Designing a minibinder against a Flavobacteriales START-like protein

The starting design is a helical minibinder of 89 residues, modelled with its third and fourth helices against a START-like domain-containing protein from Flavobacteriales. Nothing here has been made or assayed, so all structures and binding outcomes are predictions.

Target sequence: MIVMVKFELEYPVKSSVKVLYDSLIDSSKLTEWFCDEITLYDNGKKMEFFWEGSGQLASIVGKKDKQFIRFQWDDDEDDTYFEMRIQIDEITNDVALLITDFAEEDEVEESKMLWDNQIRDLFITLGA

Starting binder: MTREELKRRFEELFERLSPEDQQVVRAMVKAAEEDAGIDKIDMDDPASVVALYMQFLKVSRGGKGLSETIREMREVLKEAFKIVKAEQQ

Here is the predicted structure of the unmutated complex.
Amino acid sequence: MIVMVKFELEYPVKSSVKVLYDSLIDSSKLTEWFCDEITLYDNGKKMEFFWEGSGQLASIVGKKDKQFIRFQWDDDEDDTYFEMRIQIDEITNDVALLITDFAEEDEVEESKMLWDNQIRDLFITLGA
Amino acid sequence: MTREELKRRFEELFERLSPEDQQVVRAMVKAAEEDAGIDKIDMDDPASVVALYMQFLKVSRGGKGLSETIREMREVLKEAFKIVKAEQQ
Repeated sequence: MIVMVKFELEYPVKSSVKVLYDSLIDSSKLTEWFCDEITLYDNGKKMEFFWEGSGQLASIVGKKDKQFIRFQWDDDEDDTYFEMRIQIDEITNDVALLITDFAEEDEVEESKMLWDNQIRDLFITLGA
Repeated sequence: MTREELKRRFEELFERLSPEDQQVVRAMVKAAEEDAGIDKIDMDDPASVVALYMQFLKVSRGGKGLSETIREMREVLKEAFKIVKAEQQ
């Protein structure tokens, strides 16, 4: 039996909340850092993300403007998800991007490395 | 299994893929070469195993979106990756 483990990552971001959130929800922006191509289905409630011509279908299972977006892979039997959330420090107004994801226990470190690489690409597109 | 046996298993699984899926795997190999700065992926080389496994992990983030054969290839790479990782400790 495979056990999926939840993990979280935090990335300080030098960006406005609006610009950051647009990069998390807009399919044309997501293809600049997260994946190669996106096809939209179900009036935009589903996104098929492509890497190297291979598509992975996900449903948007939650979102709130300028706060977060949460995806669930369509063939997910484990009630897992991945989430991108914007956090603002109430005192400094510093912006952070919080990632929540799930991976097999023996793949968590490698999954974190994948996120590190993708977020680096996001920061390049943001000029951060 | 030994790394040589895992390499052979990976090659056998590749040959069972449809032509379309073979092209997907070839693209993944090329991406791994580019990302790691490796001229040609060779599973006898530990750096190639790492690069290729990371690429398969990336492409299969949605889990069951890929063919069963590609998923088996990922598991072969994962086992090879664990051996390589143990050799470095």

Binder helix 3 lays M54, L57, K58 and R61 across a hydrophobic patch that includes target W51, W73, M113 and L114. Helix 4 presents R74, K78, K82 and K85 to the target's acidic E104, D106, E107 and E110. Each round mutates the binder and is compared with the parent sequence, the best design so far.

What do G to K at position 62 and R to G at position 74 do? Predicted binding is greatly reduced. Binder loop residue 62 loses its backbone hydrogen bond to target Q56, and glycine cannot keep R74's salt bridge to target E107. Either loss could matter.

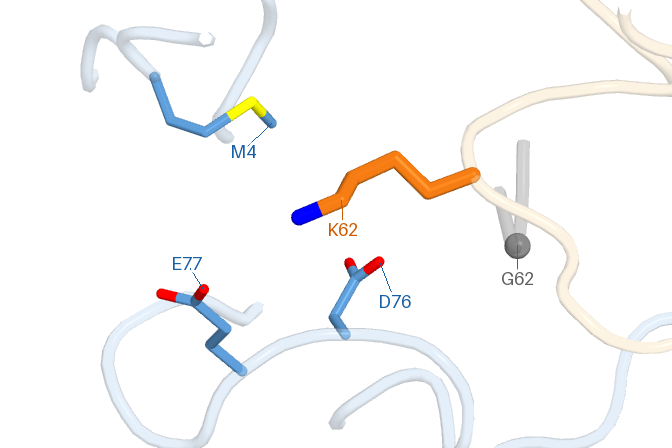
G to K at position 62 near target D76 and E77, with the old binder overlaid on the new pose (old side chain gray, new orange, target residues blue). Throughout, dashed lines are the polar contacts of just the one model drawn; the text counts only contacts that most of the models share.

How about L to I at position 66 with K to R at position 78? The pair underperforms in silico. Loop position 66 only grazes the target either way. On helix 4, arginine keeps the salt bridges to target E104 and E107 but loses the one to D106, so lysine may fit this cluster better.

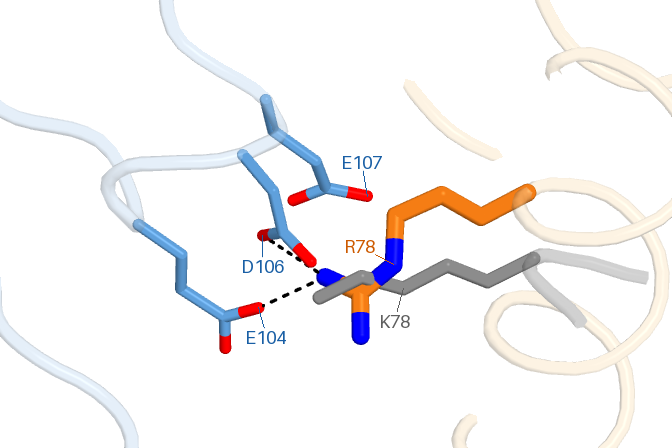
K to R at position 78, with target E104, D106 and E107.

What follows from Y to Q at position 53 and G to A at position 62? Predicted binding falls sharply. Glutamine gives up the tyrosine's hydrogen bond and packing with target E107. Alanine keeps the backbone bond to target Q56, but binder K64 loses its own to target D75, hinting that the loop needs glycine's flexibility.

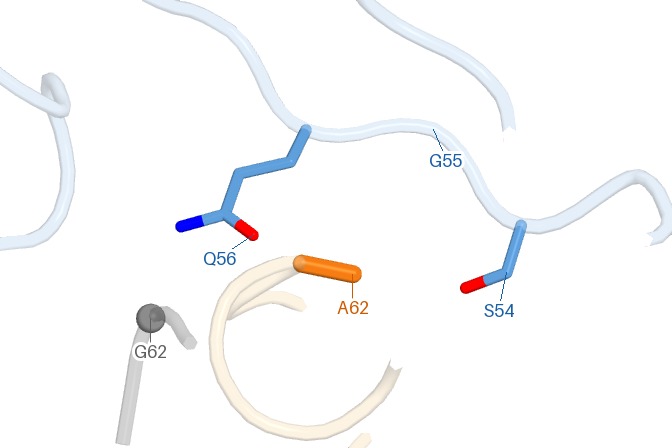
G to A at position 62 beside target S54, G55 and Q56, with the old binder overlaid on the new pose.

What about A to I at position 27 and A to D at position 31, on helix 2? This variant underperforms the parent sequence in silico. Isoleucine, like alanine, only brushes target E52. Aspartate brings a negative charge beside that glutamate, which may outweigh a new salt bridge from binder K58 to it.

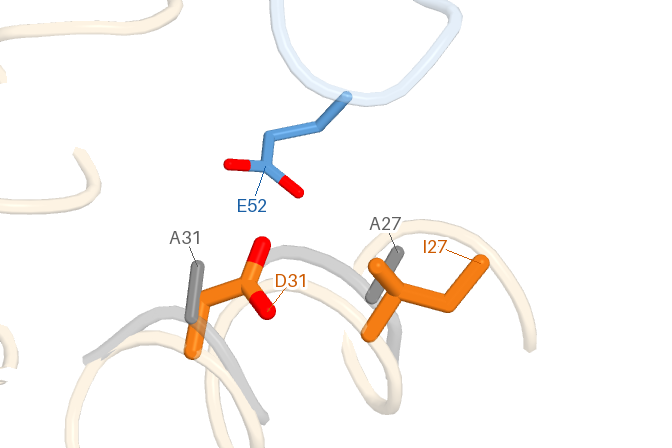
A to D at position 31 and A to I at position 27, with target E52.

How do Y to G at position 53 and S to L at position 60 fare? Predicted binding is improved, and both are carried forward. Glycine surrenders the tyrosine's hold on target E107, and leucine makes no lasting contact. However, binder R74 gains a salt bridge to target E110, while binder L57 and F81 reach target S111 and E109 respectively. Removing the ring may let the helices settle differently, though neither mutation is tried alone.

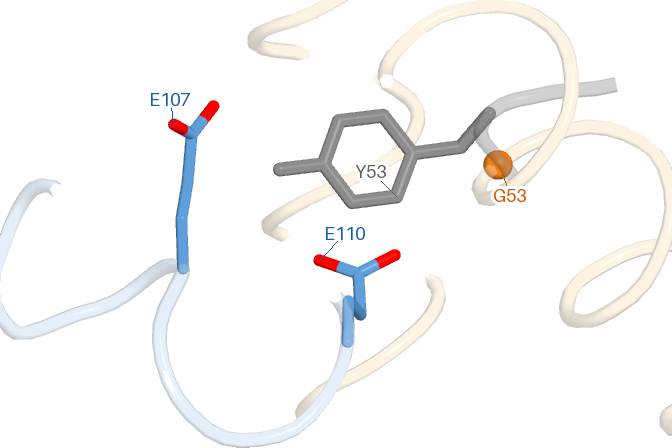
Y to G at position 53, with target E107 and E110.

What comes of Q to R at position 23 and Q to E at position 55? The pair outperforms in silico and joins the parent sequence. Position 23 stays clear of the target, and the new glutamate sits near the like-charged target E52. Binder M28 regains target E52 and binder R61 reaches target F34, but the mutated residues' own contacts do not explain the gain.

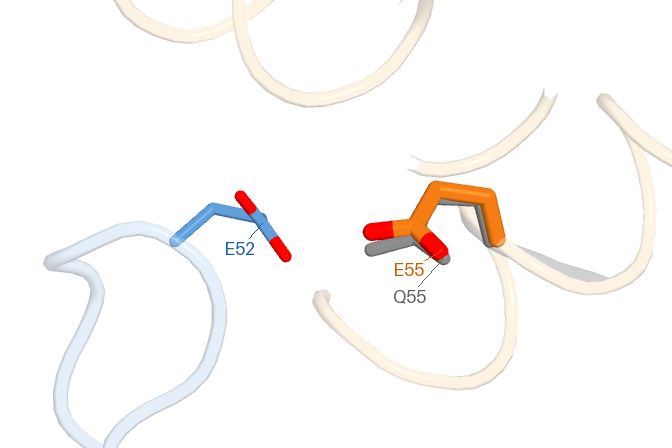
Q to E at position 55, with target E52.

What happens with V to F at position 50 and R to F at position 61? Predicted binding is greatly reduced, and the complex cannot be modelled reliably. In the parent sequence, V50 skims target M113, while R61 lies against target F34, W51, W73 and L114 and hydrogen bonds to Q118. Phenylalanine cannot make that bond, but the cause remains uncertain.

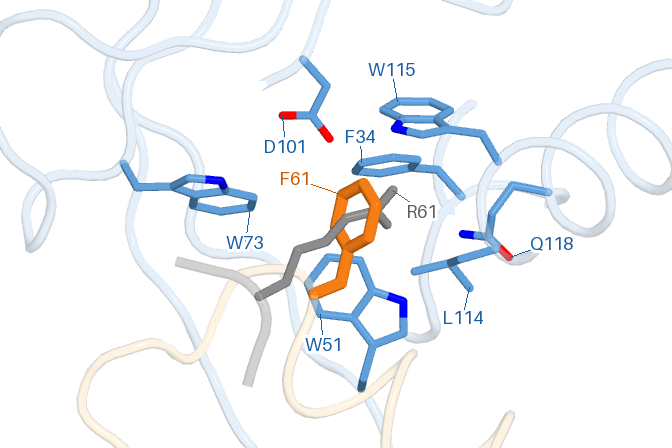
R to F at position 61, with target residues including F34, W51, W73 and Q118.

And A to M at position 31 with K to E at position 78? These underperform by a wide margin in silico. Methionine makes fuller contact with target E52 than alanine does. Glutamate replaces the lysine's salt bridges to target E104, D106 and E107 with like-charge repulsion, the likelier cause.

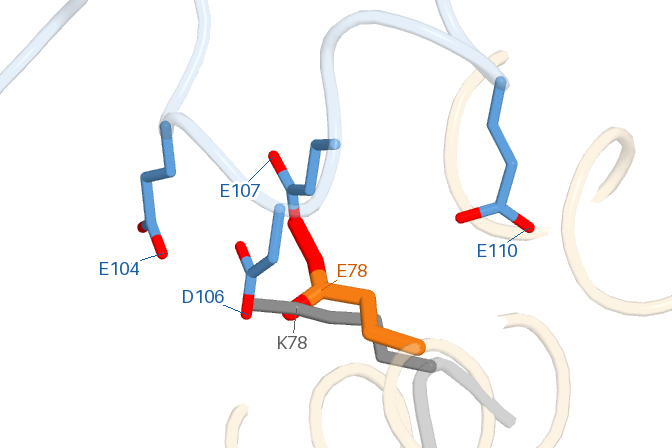
K to E at position 78, with target E104, D106, E107 and E110.

Where do F to V at position 81 and K to F at position 82 lead? Predicted binding drops steeply. The binder's F81 spans target E109, E110 and M113, whereas the smaller valine reaches only E110. At position 82, the salt bridge to target D106 disappears. Helix 4 probably misses both bulk and charge.

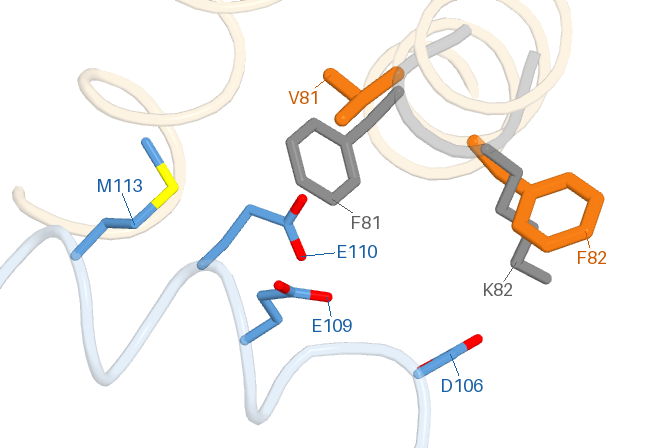
F to V at position 81 and K to F at position 82, with target D106, E109, E110 and M113.

What is the effect of V to F at position 59 and R to W at position 61? Predicted binding is reduced. Phenylalanine adds contact with target E52 and S54, and tryptophan extends to target W115 but loses the hydrogen bond to Q118. As with phenylalanine at position 61, a ring may be a poor substitute for arginine's charged tip.

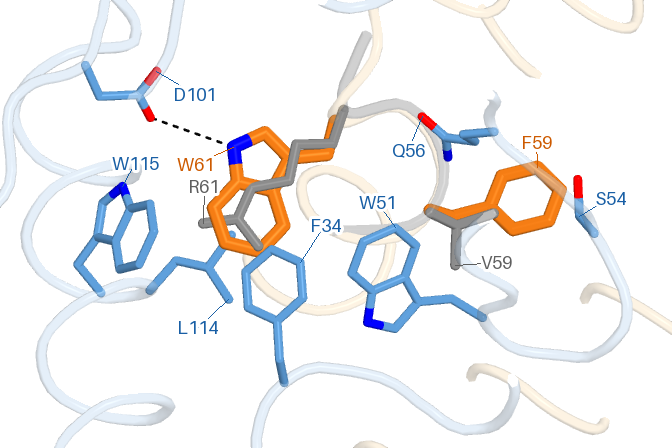
R to W at position 61 and V to F at position 59, with target residues including F34, W51, S54 and W115.

What if K changes to R at both positions 58 and 78? The variant falls far behind in silico. R58 stays against target W51 and L114 and adds a salt bridge to E52, while R78 keeps the lysine's partners. Binder R74 loses its bridge to target E110, but the contacts hardly explain so large a drop.

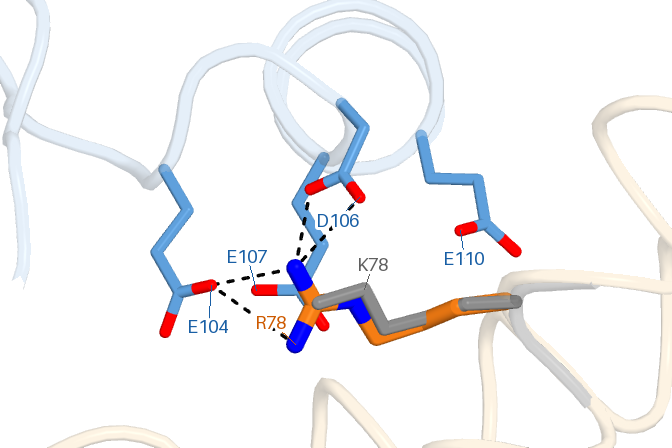
K to R at position 78, with target E104, D106, E107 and E110.

How does K to R at position 58 do alongside M to E at position 73? Predicted binding is much reduced, and no dependable bound arrangement emerges. In the parent sequence, K58 rests against target W51 and L114, while M73 has no stable target contact. Arginine at 58 is a recurring suspect, though glutamate could also disturb helix 4.

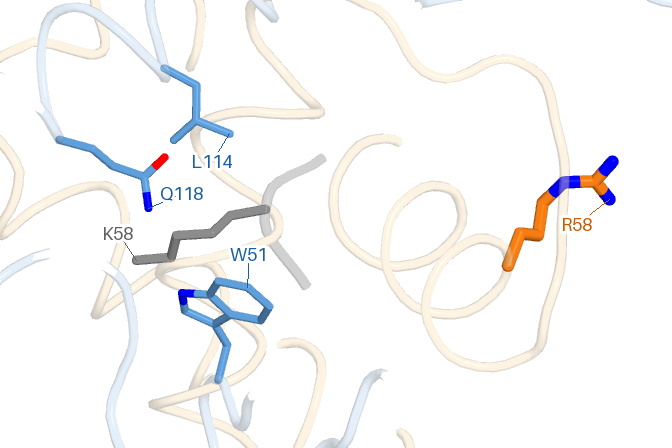
K to R at position 58 near target W51, L114 and Q118, with the variant overlaid on the earlier design's pose.

What results from G to L at position 63 and R to Y at position 74? The design underperforms heavily in silico. Leucine in the loop makes closer contact with target Q56. Tyrosine touches target E107 and hydrogen bonds to E110, but arginine's salt bridges to both vanish, suggesting that a neutral contact is insufficient here.

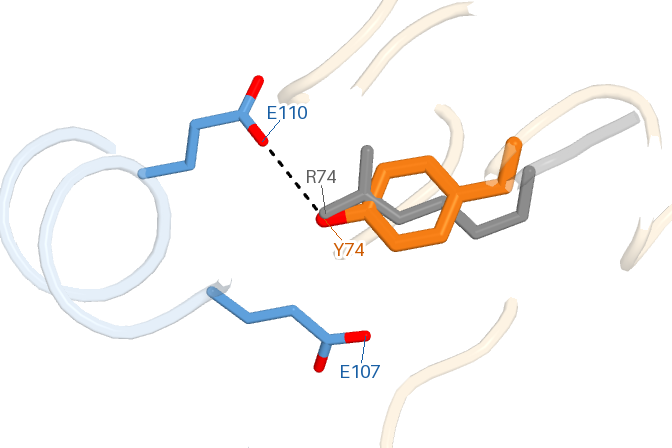
R to Y at position 74, with target E107 and E110.

How about E to Q at position 55 and R to M at position 74? Predicted binding is far weaker. Glutamine removes the like charge beside target E52, but methionine only grazes target E107 and E110. Binder E75 now sits near the like-charged target E107, as in the previous round. Every replacement of R74 accompanies a large loss, which points to its positive charge.

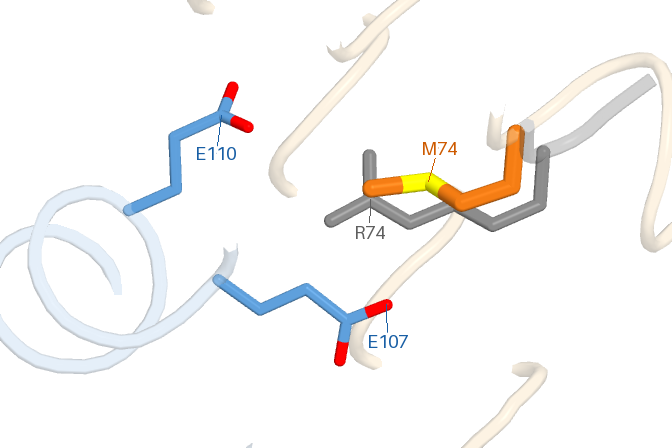
R to M at position 74, with target E107 and E110.

What do L to Y at position 57 and K to R at position 85 bring? They outperform the parent sequence in silico and are kept. Tyrosine retains leucine's contact with target S111 and L114, trades E110 for E107, and hydrogen bonds to S111. Arginine preserves the salt bridge to target E109. A hydroxyl-bearing ring plausibly suits this partly polar site, even though binder R61 loses its bond to target Q118.

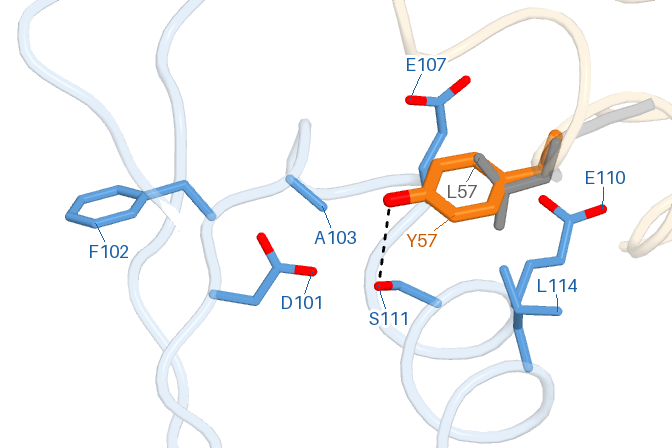
L to Y at position 57, with target residues including E107, E110, S111 and L114.

What happens with Y to S at position 57 and R to Y at position 85? Predicted binding is greatly reduced. Serine loses the ring's packing and its hydrogen bond to target S111, and tyrosine at 85 forfeits the salt bridge to target E109. Binder R61 regains target Q118, apparently without compensating.

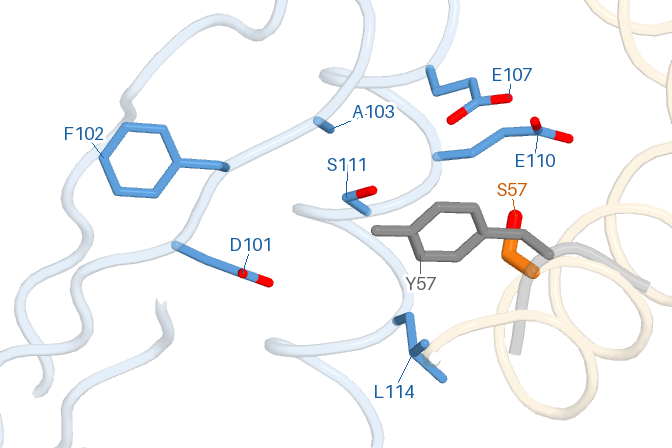
Y to S at position 57, with target residues including E107, E110, S111 and L114.

The best design comes from round 15, is confidently modelled, and far outperforms the start in silico. It carries R23, G53, E55, Y57, L60 and R85.

Final binder: MTREELKRRFEELFERLSPEDQRVVRAMVKAAEEDAGIDKIDMDDPASVVALGMEFYKVLRGGKGLSETIREMREVLKEAFKIVRAEQQ

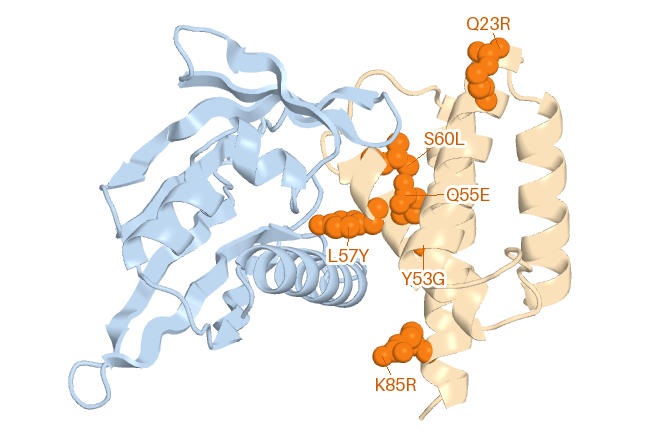
The final complex, with the target pale blue, the binder pale orange and side chains that differ from the start as orange spheres.

What does this target want from a binder? Since mutations come in pairs, individual preferences are inferences. The predictions favor a positive face on binder helix 4, with R74, K78, K82 and a basic residue at 85 meeting the target's acidic stretch from E104 to E110. They also favor tyrosine at binder position 57 against target S111 and L114, F81 and M54 against target M113, K58 along target W51, and R61 beside target W73. Glycine appears to suit binder positions 53 and 62. They disfavor neutral or acidic replacements for helix 4's positive residues, small side chains at 57 or 81, aromatic rings at 61, and arginine in place of lysine at 58 or 78.